Q: The target is a STAS domain-containing protein from Gammaproteobacteria: MQAELRQSAPGAWQVIGSVTLQTATELLELPGPAAGNGELHIDWSRVEVVDSAAVALMIEWLRQARQADVRLRFSGLSAPLRNLLQVFDLDAPLAGVLA

The starting antibody Fv, numbered sequentially along its heavy (H:) and light (L:) chains, is: VH: EVKLEESGGGLVQPGGSMKLSCAASGFTFSDVSMDWVRQSPEKGLEWVAEIFTKKFKYAIHYAESVKGRFTVSRDDSKSSVYLQMNSLRAEDTGIYYCSGLGFAYWGQGTLVTVSA VL: QVVLTQSPGIMSASPGEKVTITCSASSSVNNVYWFQQKPGTSPKLWIYSTSFLASGVPARFRGSGSGTSYSLTISRMEAEDAATYYCQQLRGFTITFGGGTKLEIK

A model of the two together, with the target as the first chain:
């Protein structure tokens, strides 16, 4: 069970593997820097396993991005992760940061 | 300037072995996962292997077509990634690229020809 | 393992023509990446995460799609766009490429 982060372009990153209570602490620091236009993009398409820690990580990254004046966007969320957002009533509030 | 330079390709007989190297510069190598990708006229681009950083315990993933025959490794002190290829087959023929920062940077490639 | 099928395999377009290249996945994926390759050179990342243009890519390029169906569109073909385009998926730990689409200028 493992979680990884890798850069895929300037200002763009991939989250990979299992993002769960056992792994999320390794990912707590928001990756960076942002692209020259102030955007940071995190692609979740390589994530296979999630629990509520994945939602907590997204919220923490959004908090860090706001403090750094970075426009953070997420893409590639799996159906399980989208369902978790819905369970926490976060699907509507976060719609503007989902691609 | 990011630079990736593959070396070690050449002619080898089926069943033989060969080790490829990729030397990197222009970025903090130890923070970057690395990939090997090969290209042939018959199959186009084909991902071969991925090796992660020390933070992620140098995790390694292989394409099914090479699993058990190829071994990827890295030496962060030399800013280098390697591909040990064993039990080579004709279908392993191609140009082998190393790639860094995901697939944002690619080397020029090194040709591997597996032929009797 | 996800198989990516690109269509067409080869095509020609006149300057100014709209070009669409498709990438079909054998099972649903969450994102597709696109690479441009010219003869004698290494592939270049062209579009990442389905719709985001890599640095230096002209605004006439657009990526779109979801599920099993993805596309790369050039709104107005230019001679410099002649190249082979590859799609790529990265679901989980396996990475696969499409077979490529060779785009030629008329």
């Amino acid at each position: 069970m493992q979680a990884e982060l890798r850069q895929s372009a300037p200002g763009a990153w991939q989250v990979i593997g299992s993002v769960t209570l056992q792994t999320a602490t390794e990912l707590l620091e928001l990756p960076g820097p942002a692209a020259g236009n102030g955007e940071l993009h995190i692609d979740w398409s390589r994530v296979e396993v999630v629990d509520s820690a994945a939602v907590a990580l997204m919220i923490e990254w959004l908090r860090q991005a706001r403090q750094a004046d970075v426009r953070l966007r997420f893409s590639g969320l799996s159906a399980p992760l989208r369902n978790l957002l819905q369970v926490f009533d976060l699907d509507a509030p976060l719609a503007g940061v989902l691609a | 300037e990011v630079k990736l330079e593959e070396s070690g390709g050449g002619l080898v007989q089926p069943g033989g072995s060969m080790k490829l190297s990729c030397a990197a510069s222009g970025f903090t190598f130890s923070d970057v996962s690395m990939d090997w990708v090969r290209q042939s006229p018959e199959k186009g681009l084909e991902w071969v292997a991925e090796i992660f950083t020390k933070k992620f315990k140098y995790a390694i993933h292989y394409a099914e077509s090479v699993k058990g025959r190829f071994t990827v490794s890295r030496d962060d002190s030399k800013s280098s990634v390697y591909l040990q290829m064993n039990s080579l087959r004709a279908e392993d023929t191609g140009i082998y690229y190393c790639s860094g920062l995901g697939f944002a940077y690619w080397g020029q490639g090194t040709l591997v020809t597996v032929s009797a | 393992q996800v198989v990516l099928t690109q269509s067409p395999g080869i095509m020609s377009a006149s300057p100014g023509e709209k070009v669409t290249i498709t990438c079909s996945a054998s099972s649903s994926v969450n994102n597709v990446y696109w690479f441009q390759q010219k003869p004698g050179t290494s592939p270049k990342l062209w579009i990442y995460s389905t719709s985001f243009l890599a640095s230096g890519v002209p605004a006439r390029f657009r990526g779109s799609g979801s599920g099993t169906s993805y596309s790369l569109t050039i709104s107005r073909m230019e001679a410099e766009d002649a190249a082979t385009y590859y799609c790529q998926q990265l679901r989980g730990f396996t990475i696969t490429f499409g077979g490529g689409t060779k785009l030629e200028i008329k």

A: Every structure and effect here is computed, and none has been confirmed by experiment.

Q: What does H:F56→M do in CDR-H2?

A: It is predicted to diminish binding. The phenylalanine rests against target E4, L5 and L27, where a strand meets a helix. The variant cannot be placed reliably, but flexible methionine may cover that patch less well than a flat ring.

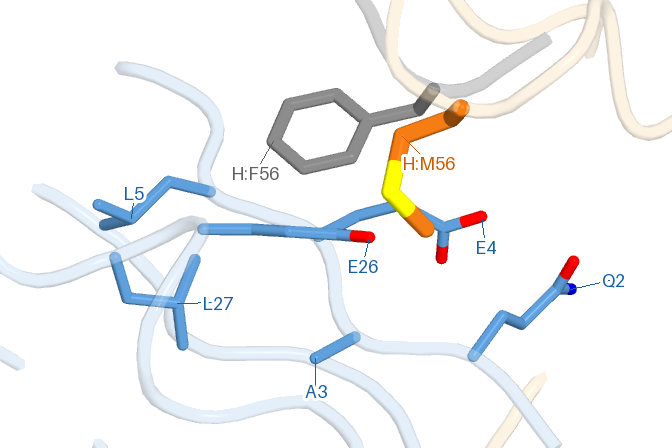
H:F56→M laid onto the earlier pose near target E4, L5 and L27, with the old side chain gray, the new one orange and the target blue. Each close-up shows one of several predicted models, with close polar atoms joined by dashes; a bond that most other predictions lack is treated as absent in the text.

Q: How about H:F56→Y with the framework mutation L:Y48→P?

A: The pair is a large predicted loss. Tyrosine adds a hydroxyl near the target's leucines, while proline removes a ring lying against target A12 and H41 and may distort the backbone. No dependable pose emerges, and either mutation could be responsible.

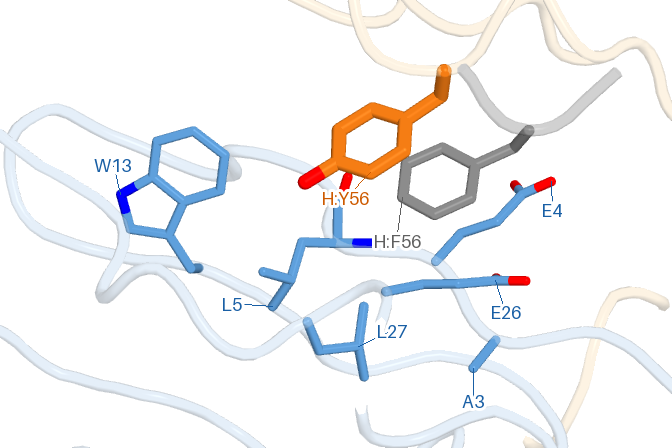
H:F56→Y near target E4, L5 and L27.

Q: And L:S49→Y in CDR-L2?

A: This is expected to be a weaker binder. The serine hydrogen-bonds to target D43. The variant's placement is uncertain, though a bulky ring plausibly crowds a spot suited to a short side chain.

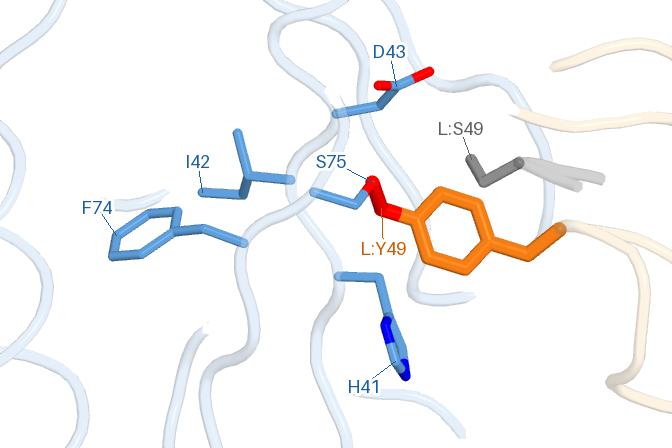
L:S49→Y near target H41, D43 and S75.

Q: What happens with L:Y48→N?

A: It is expected to hurt badly, and the complex no longer settles into a clear arrangement. Small, polar asparagine probably cannot replace the nonpolar surface that tyrosine offers target A12 and H41.

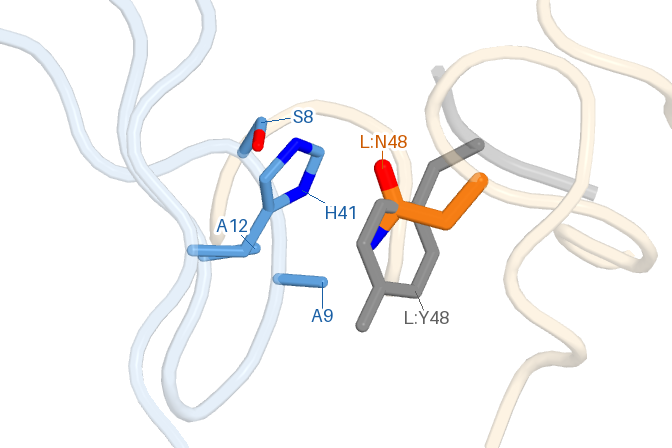
L:Y48→N near target A12 and H41.

Q: What about H:F56→A?

A: Alanine is predicted to diminish binding sharply. No trustworthy pose results, but a methyl group can hardly span target E4, L5 and L27. Methionine's milder loss suggests that hydrophobic bulk matters here, with the ring fitting best.

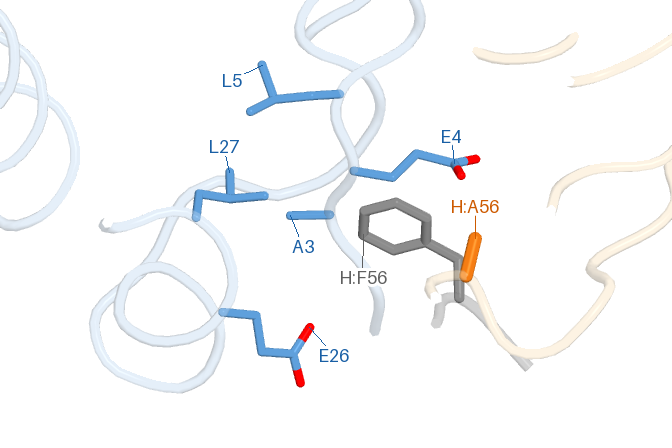
H:F56→A near target E4, L5 and L27.

Q: How does H:G102→Q in CDR-H3 fare alongside L:G92→S in CDR-L3?

A: The result is a large predicted loss, with the binding geometry unresolved. Both glycines hydrogen-bond through their backbones, H:G102 to the backbone of target Q7 and L:G92 to target R46. A side chain at either position might obstruct that close approach.

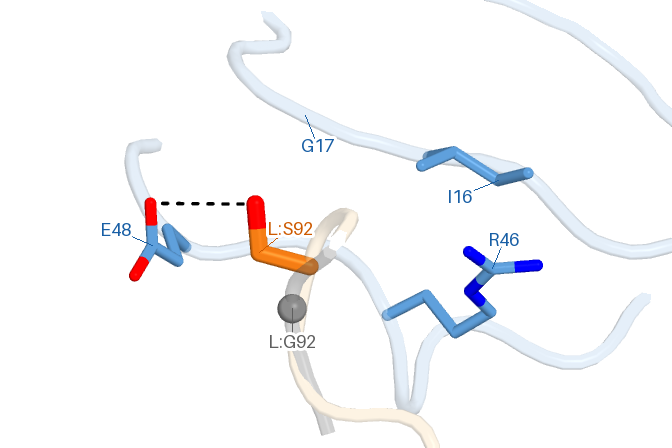
L:G92→S near target I16, G17 and R46.

Q: What comes of H:L101→A in CDR-H3 with L:F93→Y in CDR-L3?

A: Together they are predicted to boost binding greatly, and both enter the incumbent. Alanine keeps leucine's contact with target Q7. Tyrosine retains the ring's contacts with target I16 and G17 and also reaches target E4, forming a hydrogen bond. That bond is an attractive explanation, but the smaller H:A101 may contribute too.

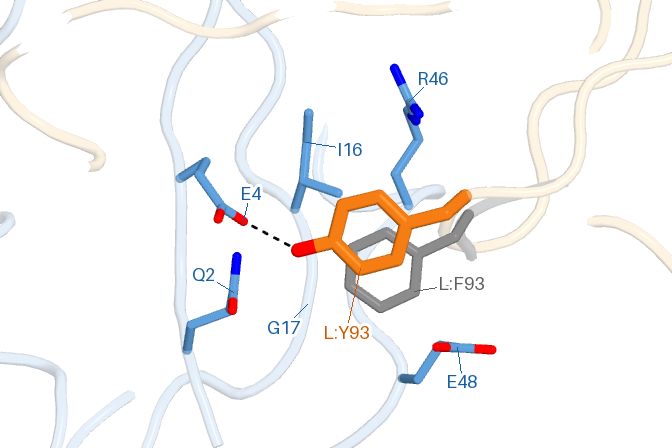
L:F93→Y near target E4, I16 and G17.

Q: From there, what about H:S33→R in CDR-H1 with L:Y93→Q?

A: This variant is expected to be a much weaker binder, and its pose is unclear. H:S33 sits against target R6, so arginine could bring crowding and charge repulsion. Glutamine gives up the ring that covers target E4, I16 and G17. The two effects cannot be separated.

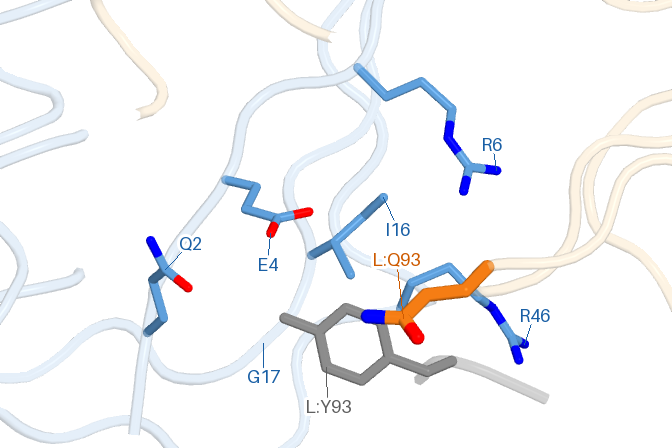
L:Y93→Q near target E4, I16 and G17.

Q: What does L:L90→D do in CDR-L3?

A: It is expected to hurt severely. Like leucine, aspartate touches target R46, and it adds a backbone hydrogen bond there and another bond to target Q14. However, H:S33 loses target R6, and L:N31 loses target S45 and S75. Burying a charge may cost more than the new bonds repay.

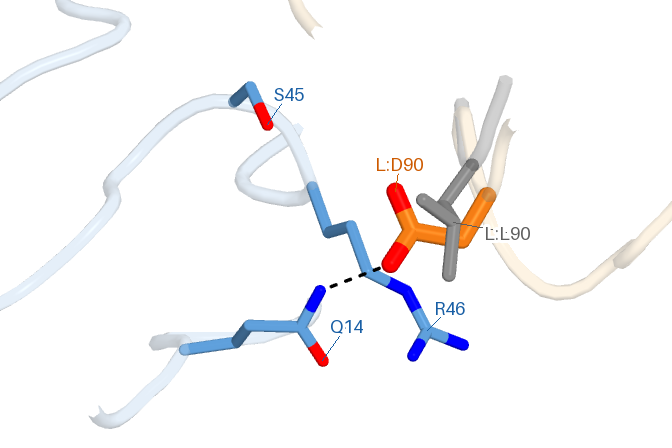
L:L90→D near target Q14, S45 and R46.

Q: And L:F52→Y in CDR-L2?

A: Predicted binding is essentially unchanged, so the incumbent stays. Phenylalanine touches target H41, R73 and A99, whereas tyrosine keeps only H41. The other contacts appear dispensable.

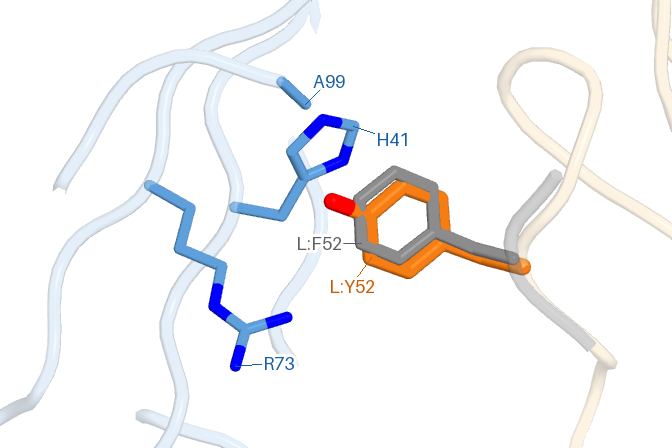
L:F52→Y near target H41, R73 and A99.

Q: How does H:A104→G in CDR-H3 turn out?

A: It is a predicted loss. Alanine only grazes target S8 and A9, and glycine still brushes S8. Such faint contacts explain little, though glycine might loosen the loop.

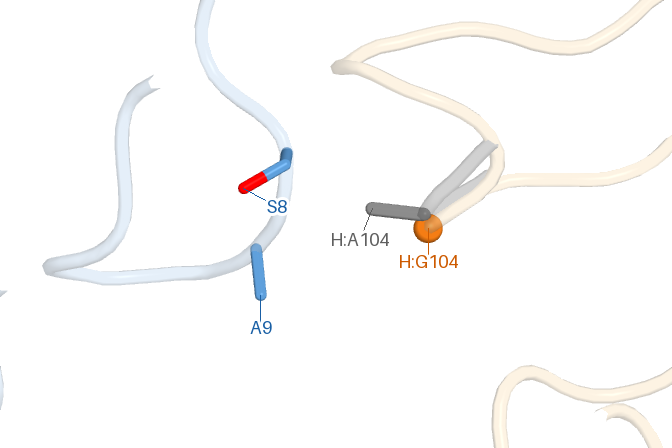
H:A104→G near target S8 and A9.

Q: What about H:G102→F with L:G92→P?

A: They are predicted to diminish binding drastically, leaving no credible pose. The glycines' backbone bonds to target Q7 and R46 may be disrupted by phenylalanine's bulk or proline's rigidity. Both trials at these positions replace the two together, so either glycine or both may matter.

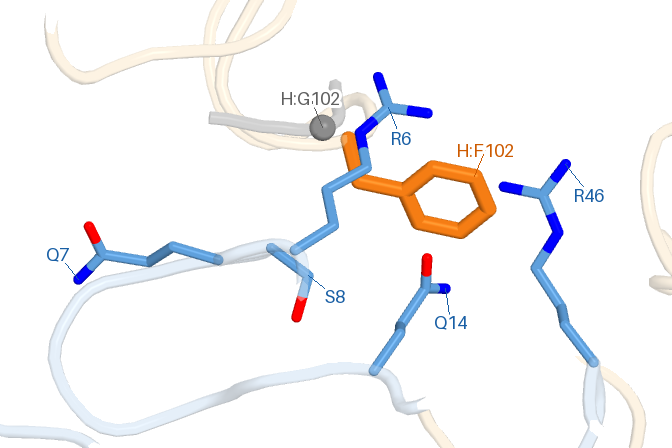
H:G102→F near target R6, Q7 and S8.

Q: What is the effect of H:F52→W in CDR-H2?

A: A far weaker binder is expected. Phenylalanine lies against target E4, R6 and I16. Tryptophan leaves R6, reaches Q2 and A3, and hydrogen-bonds to E4. New bonds appear elsewhere too, but L:Y93 loses target E4 and H:F56 loses target L5. The larger ring seems to displace better interactions.

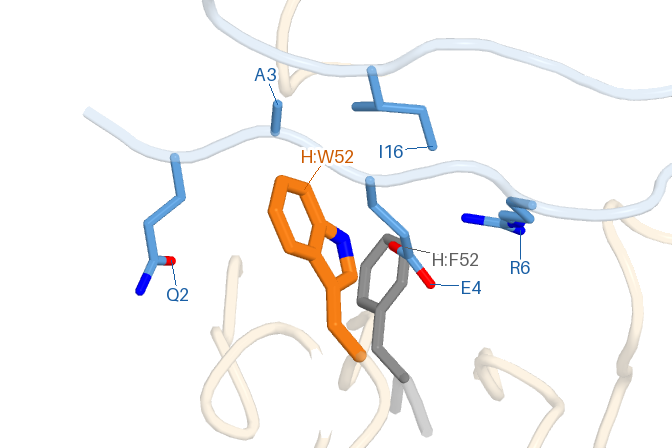
H:F52→W near target Q2, A3, E4, R6 and I16.

Q: How do L:N31→S and L:Y33→L fare in CDR-L1?

A: They are expected to hurt greatly. Asparagine hydrogen-bonds to target D43 and S75, and tyrosine to target Q14 and D43. Serine bonds to target S45 instead, and leucine makes no lasting contact. L:N30 also shifts, and L:Y48 loses target A9 and A12. Dismantling the network around D43 is the likely cause, though neither mutation is isolated.

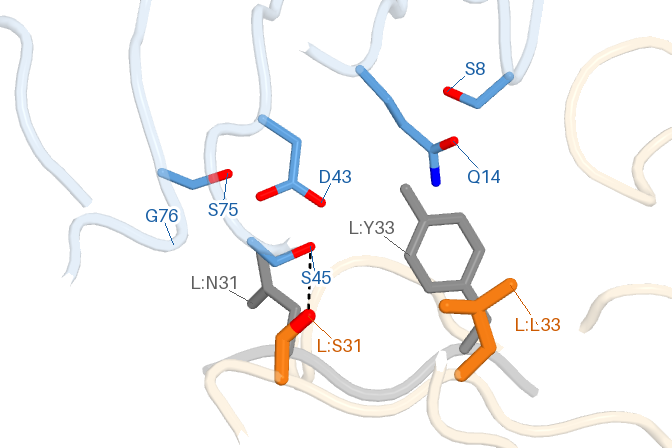
L:N31→S and L:Y33→L near target Q14, D43, S45 and S75.

Q: And L:Y48→L with L:S49→T?

A: The prediction is about level with the incumbent, which is kept. Leucine only skims target S8, A9 and A12, where tyrosine lies against A9, A12 and H41. Threonine touches target D43 without serine's hydrogen bond. Given the earlier trials, a sizeable hydrophobic residue at L:48 and a small one at L:49 may suffice.

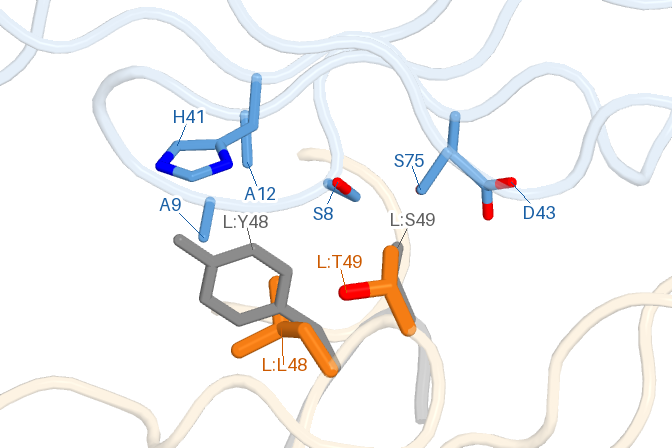
L:Y48→L and L:S49→T near target A9, A12, H41 and D43.

Q: What does L:R91→Y do in CDR-L3?

A: It is a predicted gain and joins the incumbent. Arginine has no persistent contact with the target, whereas tyrosine settles against E48 in a target loop. The added ring contact probably helps, as might removing a positive charge near target R46.

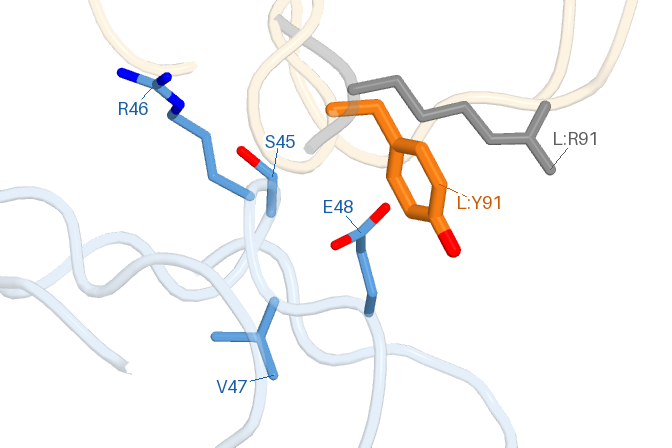
L:R91→Y near target R46 and E48.

Q: What about L:N30→I in CDR-L1?

A: Isoleucine is predicted to diminish binding substantially. It keeps asparagine's contacts with target S45 and G76 and adds S78, but neighboring L:N31 loses its hydrogen bond to target S75. A branched, nonpolar side chain may sit poorly among these polar loops.

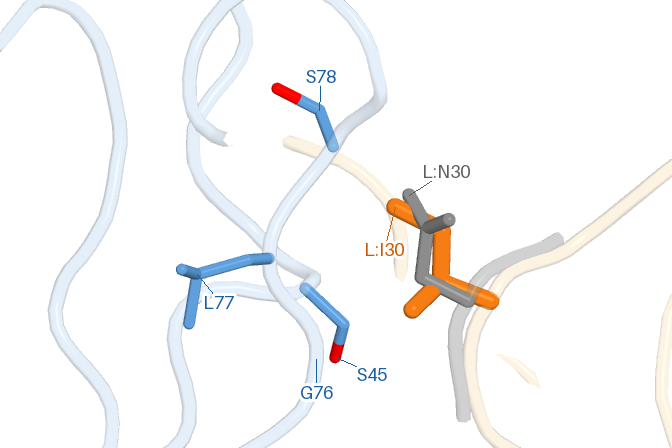
L:N30→I near target S45, G76 and S78.

Q: Which design is best overall?

A: It carries H:L101→A, L:R91→Y and L:F93→Y, has a confidently modelled interface, and is expected to be a much stronger binder than the start: VH: EVKLEESGGGLVQPGGSMKLSCAASGFTFSDVSMDWVRQSPEKGLEWVAEIFTKKFKYAIHYAESVKGRFTVSRDDSKSSVYLQMNSLRAEDTGIYYCSGAGFAYWGQGTLVTVSA VL: QVVLTQSPGIMSASPGEKVTITCSASSSVNNVYWFQQKPGTSPKLWIYSTSFLASGVPARFRGSGSGTSYSLTISRMEAEDAATYYCQQLYGYTITFGGGTKLEIK

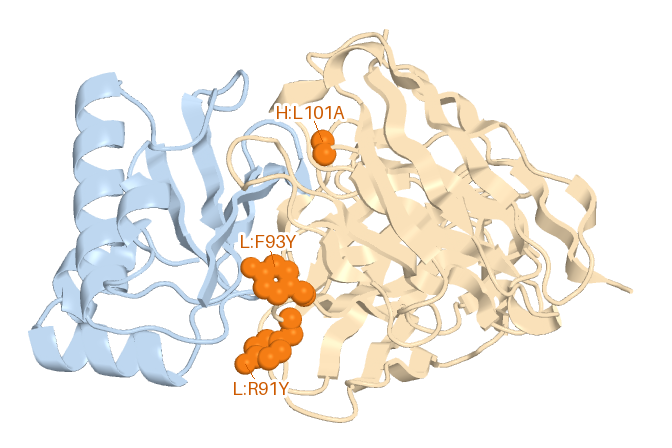
The final complex, with the target pale blue, the binder pale orange and the mutated side chains as orange spheres.

Q: What does this target want from a binder?

A: The predictions favor phenylalanines at H:52 and H:56, covering the target's E4 to R6 strand along with I16 and L27. They favor tyrosine at L:91 against target E48 and, in combination with H:A101, at L:93 beside target E4.

Acidic H:D35 and H:E50 form salt bridges with target R6, and H:E50 also with R46, though neither is varied. Polar L:N31 and L:Y33 engage target D43, with L:N30 alongside. The predictions also favor keeping the glycine pair H:G102 and L:G92, a small residue at L:49, and hydrophobic bulk at L:48 and L:90.

They argue against oversized rings at H:52 or L:49, shrinking H:F56 or H:A104, aspartate at L:90 and isoleucine at L:30. New contacts tend not to pay when they displace established ones.